# Tuning a minibinder against a Bacillales thioredoxin-like protein

The target was a thioredoxin-like protein from Bacillales, or possibly one domain of it. Its site consisted of an exposed β-strand edge, the helix beside it and the neighbouring loops.

Target sequence: MKPIRYMLLGFLAIIIFSGCSKSSKEFIEELKPQHSNYKLHLFYTDGSTPYNEMNEVQVFINSSPVFKDNITEMNGHDYSERLNKKLKKLGITTYPMYVLMNKDGVVYKSPYLSEMKSLIKQELKLN

Starting 64-residue binder: DPKLYVKFIIPDDPALAVRRMREGLAAFATLIEADPSNEAAQNLYRQLFPQYQEFLERERRRAQ

A model of the two together, with the target as the first chain:
């Protein structure tokens, strides 16, 4: 009987197709918030570090109880070629990059911290 | 009082990772010394220091 061979081939084709999509979905899941409505990610260019910008973000979040209550997680990401390949799959090719995540995925992305602050104000004041 | 949970995603190379974390601790310490009421820099220092200590301990164990 040969129906098992056709099911296995069909299953393999689905796995191959899903594998490309699955890699990006797995990375997005890693970026999602675990404890609050939003998580902020700071992705830095090769050879630089996120410390000044992370301090500026922390000052911004501390400026309002609304921000503190809704954005309780932040990751600062040092550059690597492995990370860069994953970010390219999300359309992120400019550094530095600020990415706001909710439980559903990417809410906003911007290479400018001032723009990200404005977008956060818009997101949280309207909700 | 809610605190921002901060994670530092460090390089794969252990020597570079140590250098980056030391640079961060020094940067935040400088901000705290300039203004001891800087709650942002205090929180960032408190988040990075345990991560750095855990990393050093892991590297010490590997050397055994």
């Amino acid at each position: 009987m040969k129906p098992i061979r056709y099911m296995l081939l069909g299953f393999l084709a689905i796995i191959i197709f899903s594998g490309c999509s699955k890699s990006s979905k797995e990375f997005i899941e890693e970026l999602k918030p675990q404890h609050s409505n939003y998580k902020l990610h700071l992705f830095y260019t090769d050879g630089s570090t996120p410390y000044n910008e992370m301090n500026e973000v922390q000052v911004f979040i501390n400026s309002s109880p609304v921000f503190k209550d809704n954005i309780t997680e932040m990751n600062g990401h040092d550059y690597s070629e492995r990370l860069n390949k994953k970010l390219k799959k999300l359309g992120i090719t400019t550094y530095p990059m600020y990415v706001l995540m909710n439980k559903d995925g990417v809410v906003y992305k911007s290479p400018y911290l001032s723009e990200m602050k404005s977008l956060i104000k818009q997101e949280l004041k309207l909700n | 009082d809610p605190k921002l949970y901060v994670k530092f995603i460090i390089p794969d190379d252990p020597a570079l990772a140590v250098r980056r974390m030391r640079e961060g601790l020094a940067a935040f310490a400088t901000l705290i010394e300039a203004d001891p009421s800087n709650e942002a820099a205090q929180n960032l220092y408190r988040q990075l220091f345990p991560q750095y200590q855990e990393f050093l301990e892991r590297e010490r164990r590997r050397a055994q």

All structures and binding outcomes described here came from computational prediction, and none was measured.

In the starting model, the binder's strand paired through backbone hydrogen bonds with target Thr72, Met74, Gly76 and Asp78, while its two helices covered the target helix from Tyr51 to Val59. Each trial modified the best design so far, called the reference, and was compared with it.

## Trial 1: Gly24→Tyr

Gly24→Tyr was predicted to be deleterious. The glycine, in the binder's first helix, had only grazed target Tyr51. The tyrosine reached target Tyr44, Thr49 and Pro50 and hydrogen-bonded to Asp78, but binder Val6, Phe8 and Ile9 each lost a packing contact. Making room for the ring probably disturbed the strand.

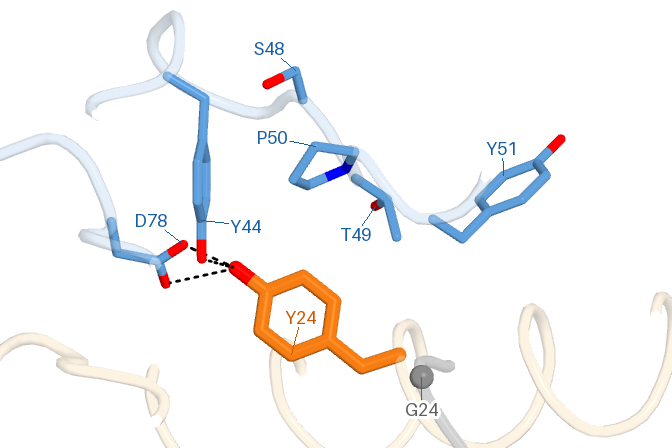
Gly24→Tyr, with the old residue in gray, the new one in orange, and target residues including Tyr44, Tyr51 and Asp78 in blue. In every panel, a dashed line is a polar contact in that particular model; the description keeps to bonds found in a majority of the models.

## Trial 2: Lys7→Asn/Ile10→Phe

With Lys7→Asn/Ile10→Phe, predicted binding was improved, and the variant became the reference. Binder position 7 kept its backbone hydrogen bonds to target Met74 and Gly76. In the following loop, isoleucine had brushed target Asp78, and phenylalanine brushed Tyr51 as well. These small differences did not explain the gain, and neither substitution was tested alone.

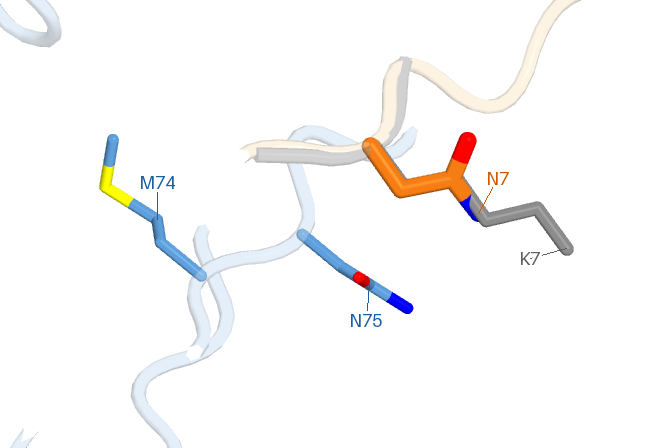
Lys7→Asn beside target Met74 and Asn75.

## Trial 3: Tyr5→Lys

Tyr5→Lys left predicted binding essentially unchanged, so the reference stayed. Both residues made the same backbone hydrogen bonds to target Thr72 and Met74. Strand pairing uses main-chain atoms, which may be why such different side chains were tolerated.

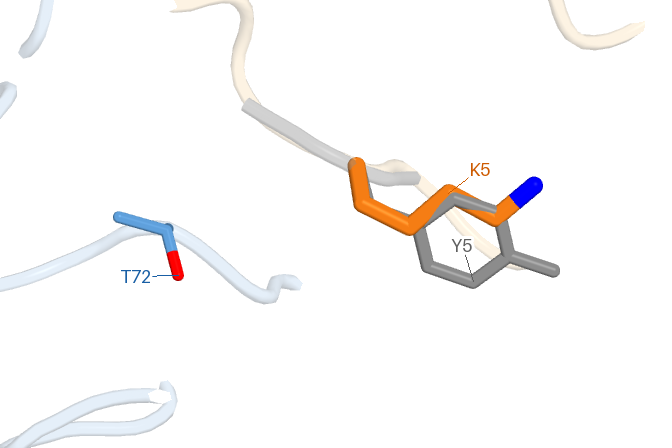
Tyr5→Lys next to target Thr72.

## Trial 4: Phe8→Ser/Asn43→Thr

Phe8→Ser/Asn43→Thr was far inferior by the score. In the reference, Phe8 on the binder's strand lay against target Met54, and Asn43 in its second helix hydrogen-bonded to target Gln58. The variant could not be placed reliably, so its contacts were unknown. Lost aromatic bulk, a shorter polar side chain, or both could have been responsible.

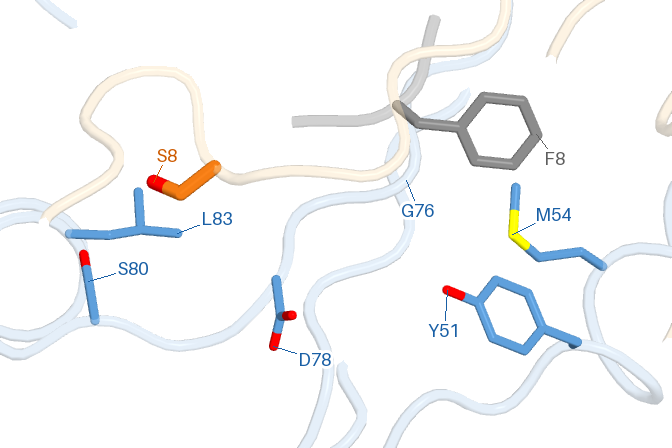
Phe8→Ser, with the variant overlaid on the reference pose, near target Tyr51, Met54 and Gly76.

## Trial 5: Leu4→Ser/Pro11→Phe

Leu4→Ser/Pro11→Phe was predicted to diminish binding sharply. Binder Leu4, just before the strand, had nestled among target Gln58, Ile61, Thr72, Glu73 and Met74, whereas serine only skimmed Gln58 and Thr72. Beyond the strand, position 11 traded target Asp78 for Ser80, and elsewhere binder Asn43 lost its hold on target Gln58. Losing the leucine's hydrophobic packing was a plausible cause, though removing a rigid proline could also have mattered.

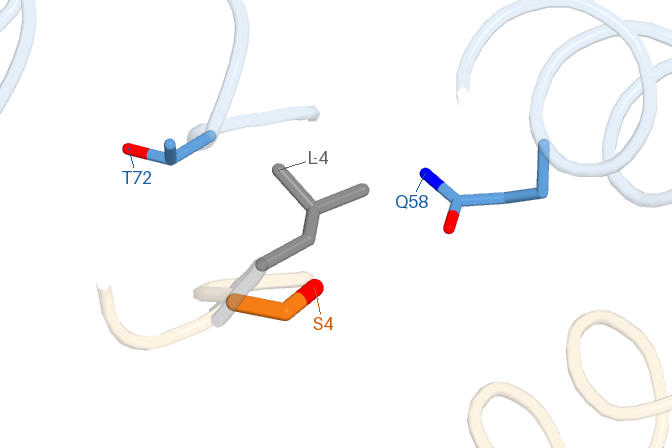
Leu4→Ser near target Gln58 and Thr72, with the old binder overlaid on the new pose.

## Trial 6: Phe8→Ser/Leu44→Gln

Predicted binding was greatly reduced by Phe8→Ser/Leu44→Gln. Both original residues had rested on target Met54, which the serine hardly reached. The glutamine, in the second helix, hydrogen-bonded to target Asn55, Gln58 and the Met54 backbone, while binder Asn43 lost its bond to Gln58. The new polar bonds apparently could not make up for the lost hydrophobic packing.

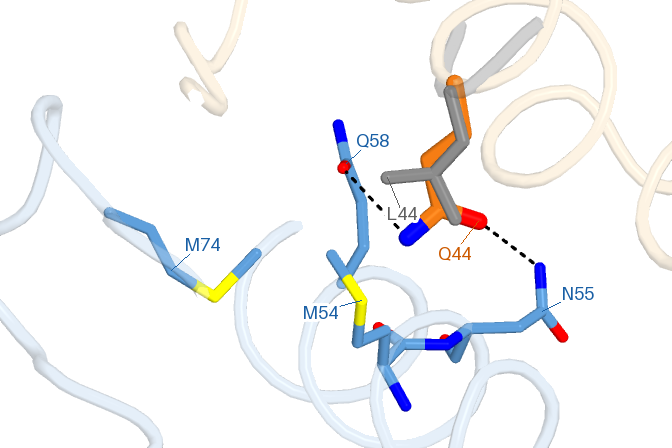
Leu44→Gln with target Met54, Asn55, Gln58 and Met74.

## Trial 7: Asn7→His/Phe28→Glu

Asn7→His/Phe28→Glu was inferior to the reference by the score. Histidine preserved the strand pairing. In the first helix, binder Phe28 had leaned on target Tyr51, but glutamate hydrogen-bonded to target Asn55 instead, and binder Leu31 lost its contact with that asparagine. Exchanging an aromatic contact for a charged group may have been costly, although the histidine's share was unknown.

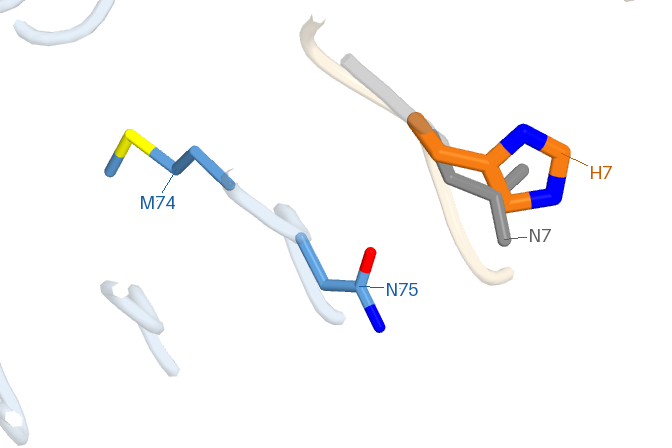
Asn7→His alongside target Met74 and Asn75.

## Trial 8: Ala41→His

Ala41→His was predicted to be strongly deleterious. The alanine, early in the binder's second helix, had been close enough to target Asn55 for a backbone hydrogen bond. No dependable pose emerged with histidine. Most likely, such a close approach left no room for a ring.

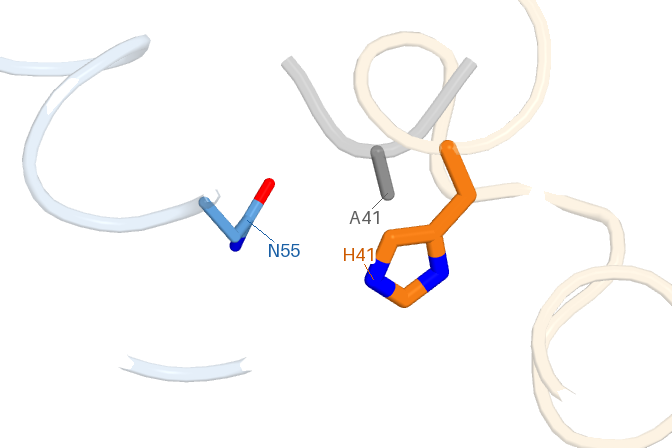
Ala41→His with target Asn55.

## Trial 9: Asn38→Ser

Asn38→Ser was predicted to boost binding and was carried forward. This residue sat in the loop between the binder's helices and made only glancing contact with target Asn55, both before and after. The contacts therefore offered no explanation, though serine may have suited the loop's shape better.

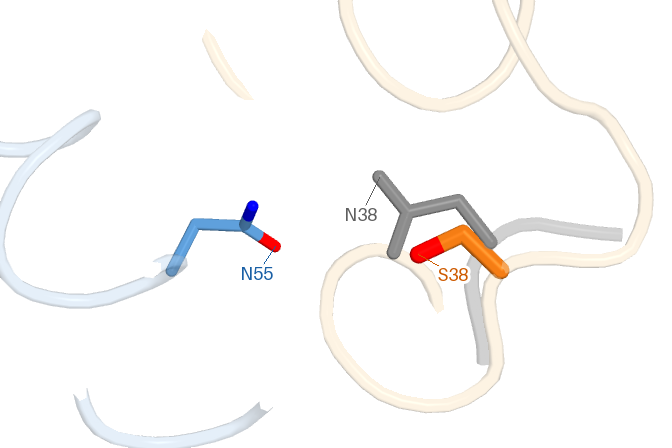
Asn38→Ser near target Asn55.

## Trial 10: Leu4→Lys/Ile9→Met

Leu4→Lys/Ile9→Met greatly reduced predicted binding. Binder Leu4 had packed beside target Ile61 and Met74, while binder Ile9 had paired with target Gly76 and Asp78 and touched His77. The variant's placement was too uncertain to interpret. A charge in the leucine's partly hydrophobic niche could have hurt, as could losing a β-branched residue from the strand.

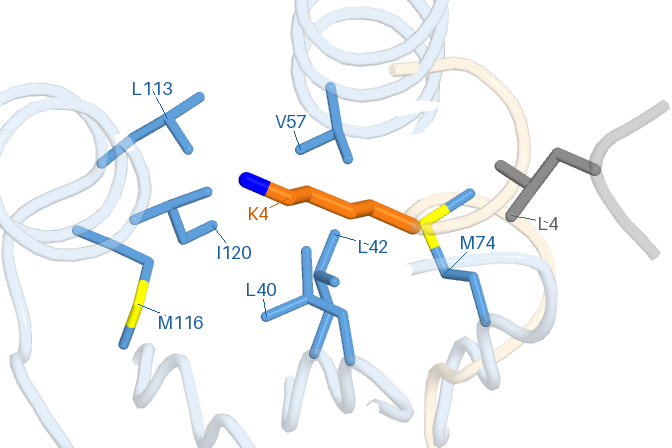
Leu4→Lys, with the variant superimposed on the reference pose, among target residues including Leu42, Val57 and Met74.

## Trial 11: Leu31→Ala

By the score, Leu31→Ala was far inferior. The leucine had extended from the binder's first helix onto target Asn55, whereas alanine made no lasting target contact. Other contacts shifted too, with binder Val6 leaving target Met74 and binder Ala40 leaving target Val59. This single substitution suggested that the leucine's bulk helped seat the wider interface.

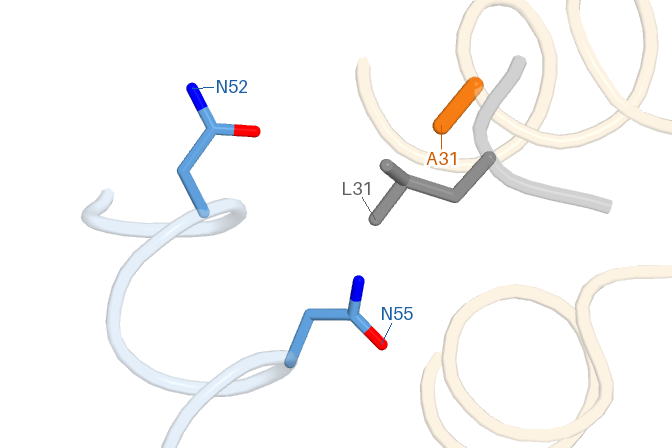
Leu31→Ala with target Asn52 and Asn55.

## Trial 12: Asn7→Leu/Ala40→His

Asn7→Leu/Ala40→His was predicted to be highly deleterious. Binder Asn7 had taken part in the strand pairing, and Ala40 in the second helix had sat against target Gln58 and Val59. The model found no trustworthy arrangement for the variant. Crowding by histidine seemed plausible, as at neighbouring position 41, but the leucine's effect could not be separated.

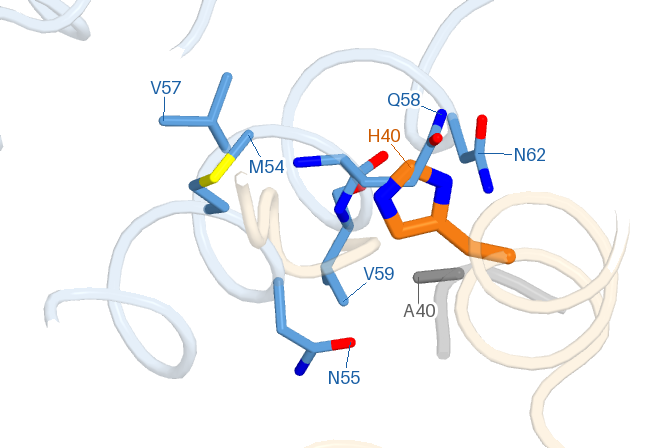
Ala40→His, with the variant laid over the reference pose, near target Gln58, Val59 and Asn62.

## Trial 13: Tyr5→Lys/Glu23→Ser

Tyr5→Lys/Glu23→Ser was predicted to be beneficial and became the reference. Lysine kept the backbone pairing and now lay against target Glu73, a complementary charge. In the first helix, glutamate had lightly touched target Thr49 and Tyr51, and serine grazed only Tyr51. Binder Phe8 gained packing against target Pro50 and Gly76, although binder Asn43 and Leu44 each lost some.

Tyr5→Lys alone had been neutral on an earlier reference, so the gain may have come from the serine or from the combination.

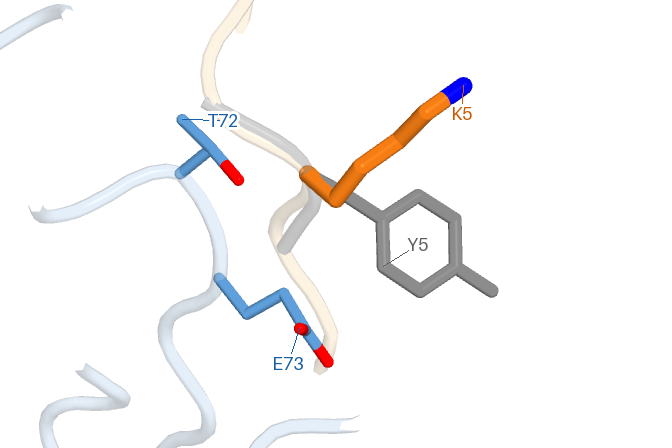
Tyr5→Lys beside target Thr72 and Glu73.

## Trial 14: Asp1→Gln/Phe28→Leu

With Asp1→Gln/Phe28→Leu, predicted binding was much reduced. The binder's first residue went from no stable contact to a faint one with target Lys68. Leucine still met target Tyr51, but binder Phe8 lost its packing with target Pro50, Gly76 and His77. Together with trial 7, this hinted that an aromatic ring suited position 28, though neither trial isolated it.

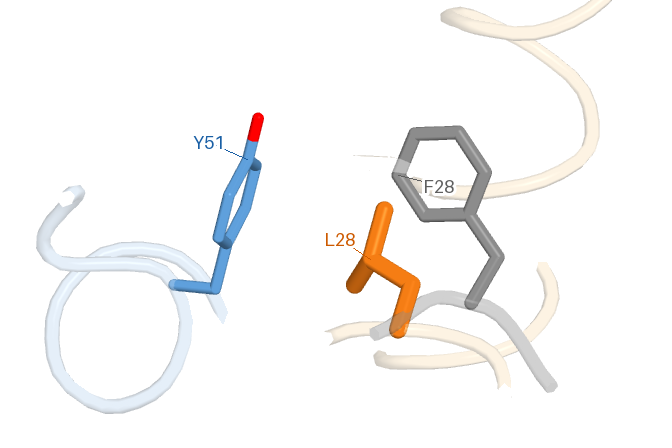
Phe28→Leu next to target Tyr51.

## Trial 15: Ile9→Phe/Glu39→Gly

Ile9→Phe/Glu39→Gly was predicted to diminish binding severely. Phenylalanine retained the strand pairing and the contact with target His77, and added one with Asn75. Binder Glu39 had only brushed target Asn62 and Lys68, and glycine made no steady contact. These changes hardly accounted for so large a drop. Glycine may have destabilised the second helix, or phenylalanine may have suited the strand less well.

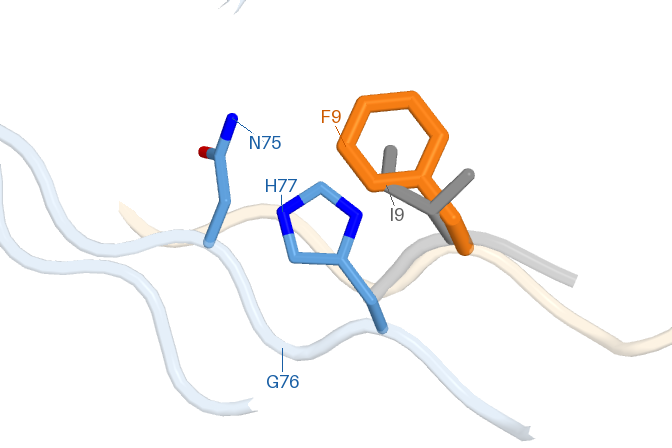
Ile9→Phe with target Asn75, Gly76 and His77.

## Trial 16: Ile9→His

Ile9→His was inferior by the score. Histidine kept the backbone bonds to target Gly76 and Asp78 and added a hydrogen bond to Asn75. However, binder Phe8 lost contact with target Pro50 and Gly76, as did binder Val6 with target Gln58. The β-branched isoleucine may have held the strand in a better shape, an inference consistent with the methionine and phenylalanine variants.

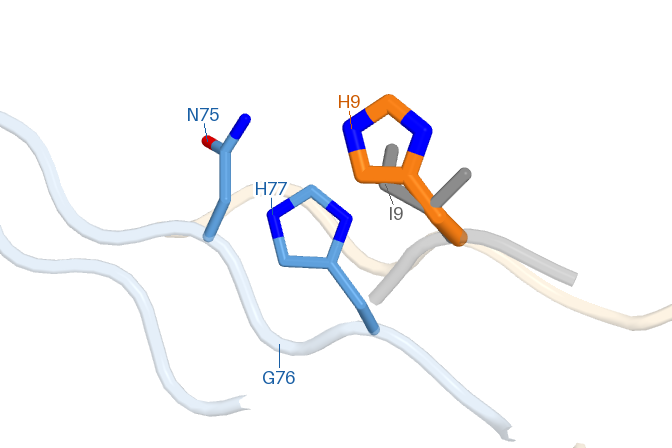
Ile9→His with target Asn75, Gly76 and His77.

## The final design and what the target wants

The best design was the trial 13 variant, which carried Tyr5→Lys/Lys7→Asn/Ile10→Phe/Glu23→Ser/Asn38→Ser. It was far superior to the start by the score, and its interface was predicted with confidence.

Final sequence: DPKLKVNFIFPDDPALAVRRMRSGLAAFATLIEADPSSEAAQNLYRQLFPQYQEFLERERRRAQ

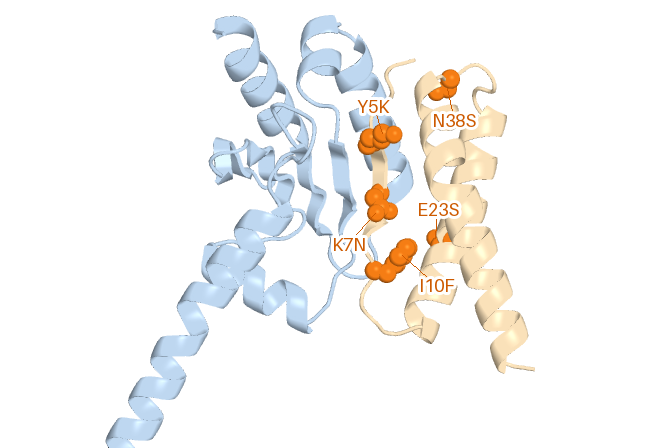
The final complex, with the target in pale blue, the binder in pale orange and the side chains that differ from the start as orange spheres.

The predictions favored a binder strand whose positions 5, 7 and 9 paired with the target edge from Thr72 to Asp78, with isoleucine preferred at 9. Around it, the best designs kept large hydrophobic side chains: binder Leu4 by target Ile61 and Met74, binder Phe8, Phe28 and Leu44 around target Tyr51, and binder Leu31 on target Asn55. Of those five, only Leu31 was tested alone. Against target Asn55 and Gln58, they kept small alanines at binder positions 40 and 41 and a hydrogen-bonding Asn43.

The predictions disfavored bulky rings at binder positions 24 and 41, and possibly 40, along with variants that shrank the hydrophobic residues or made them polar, even when new hydrogen bonds formed. They favored leaving that core intact and adjusting side chains at its margins, where contact with the target was light or mainly through the backbone.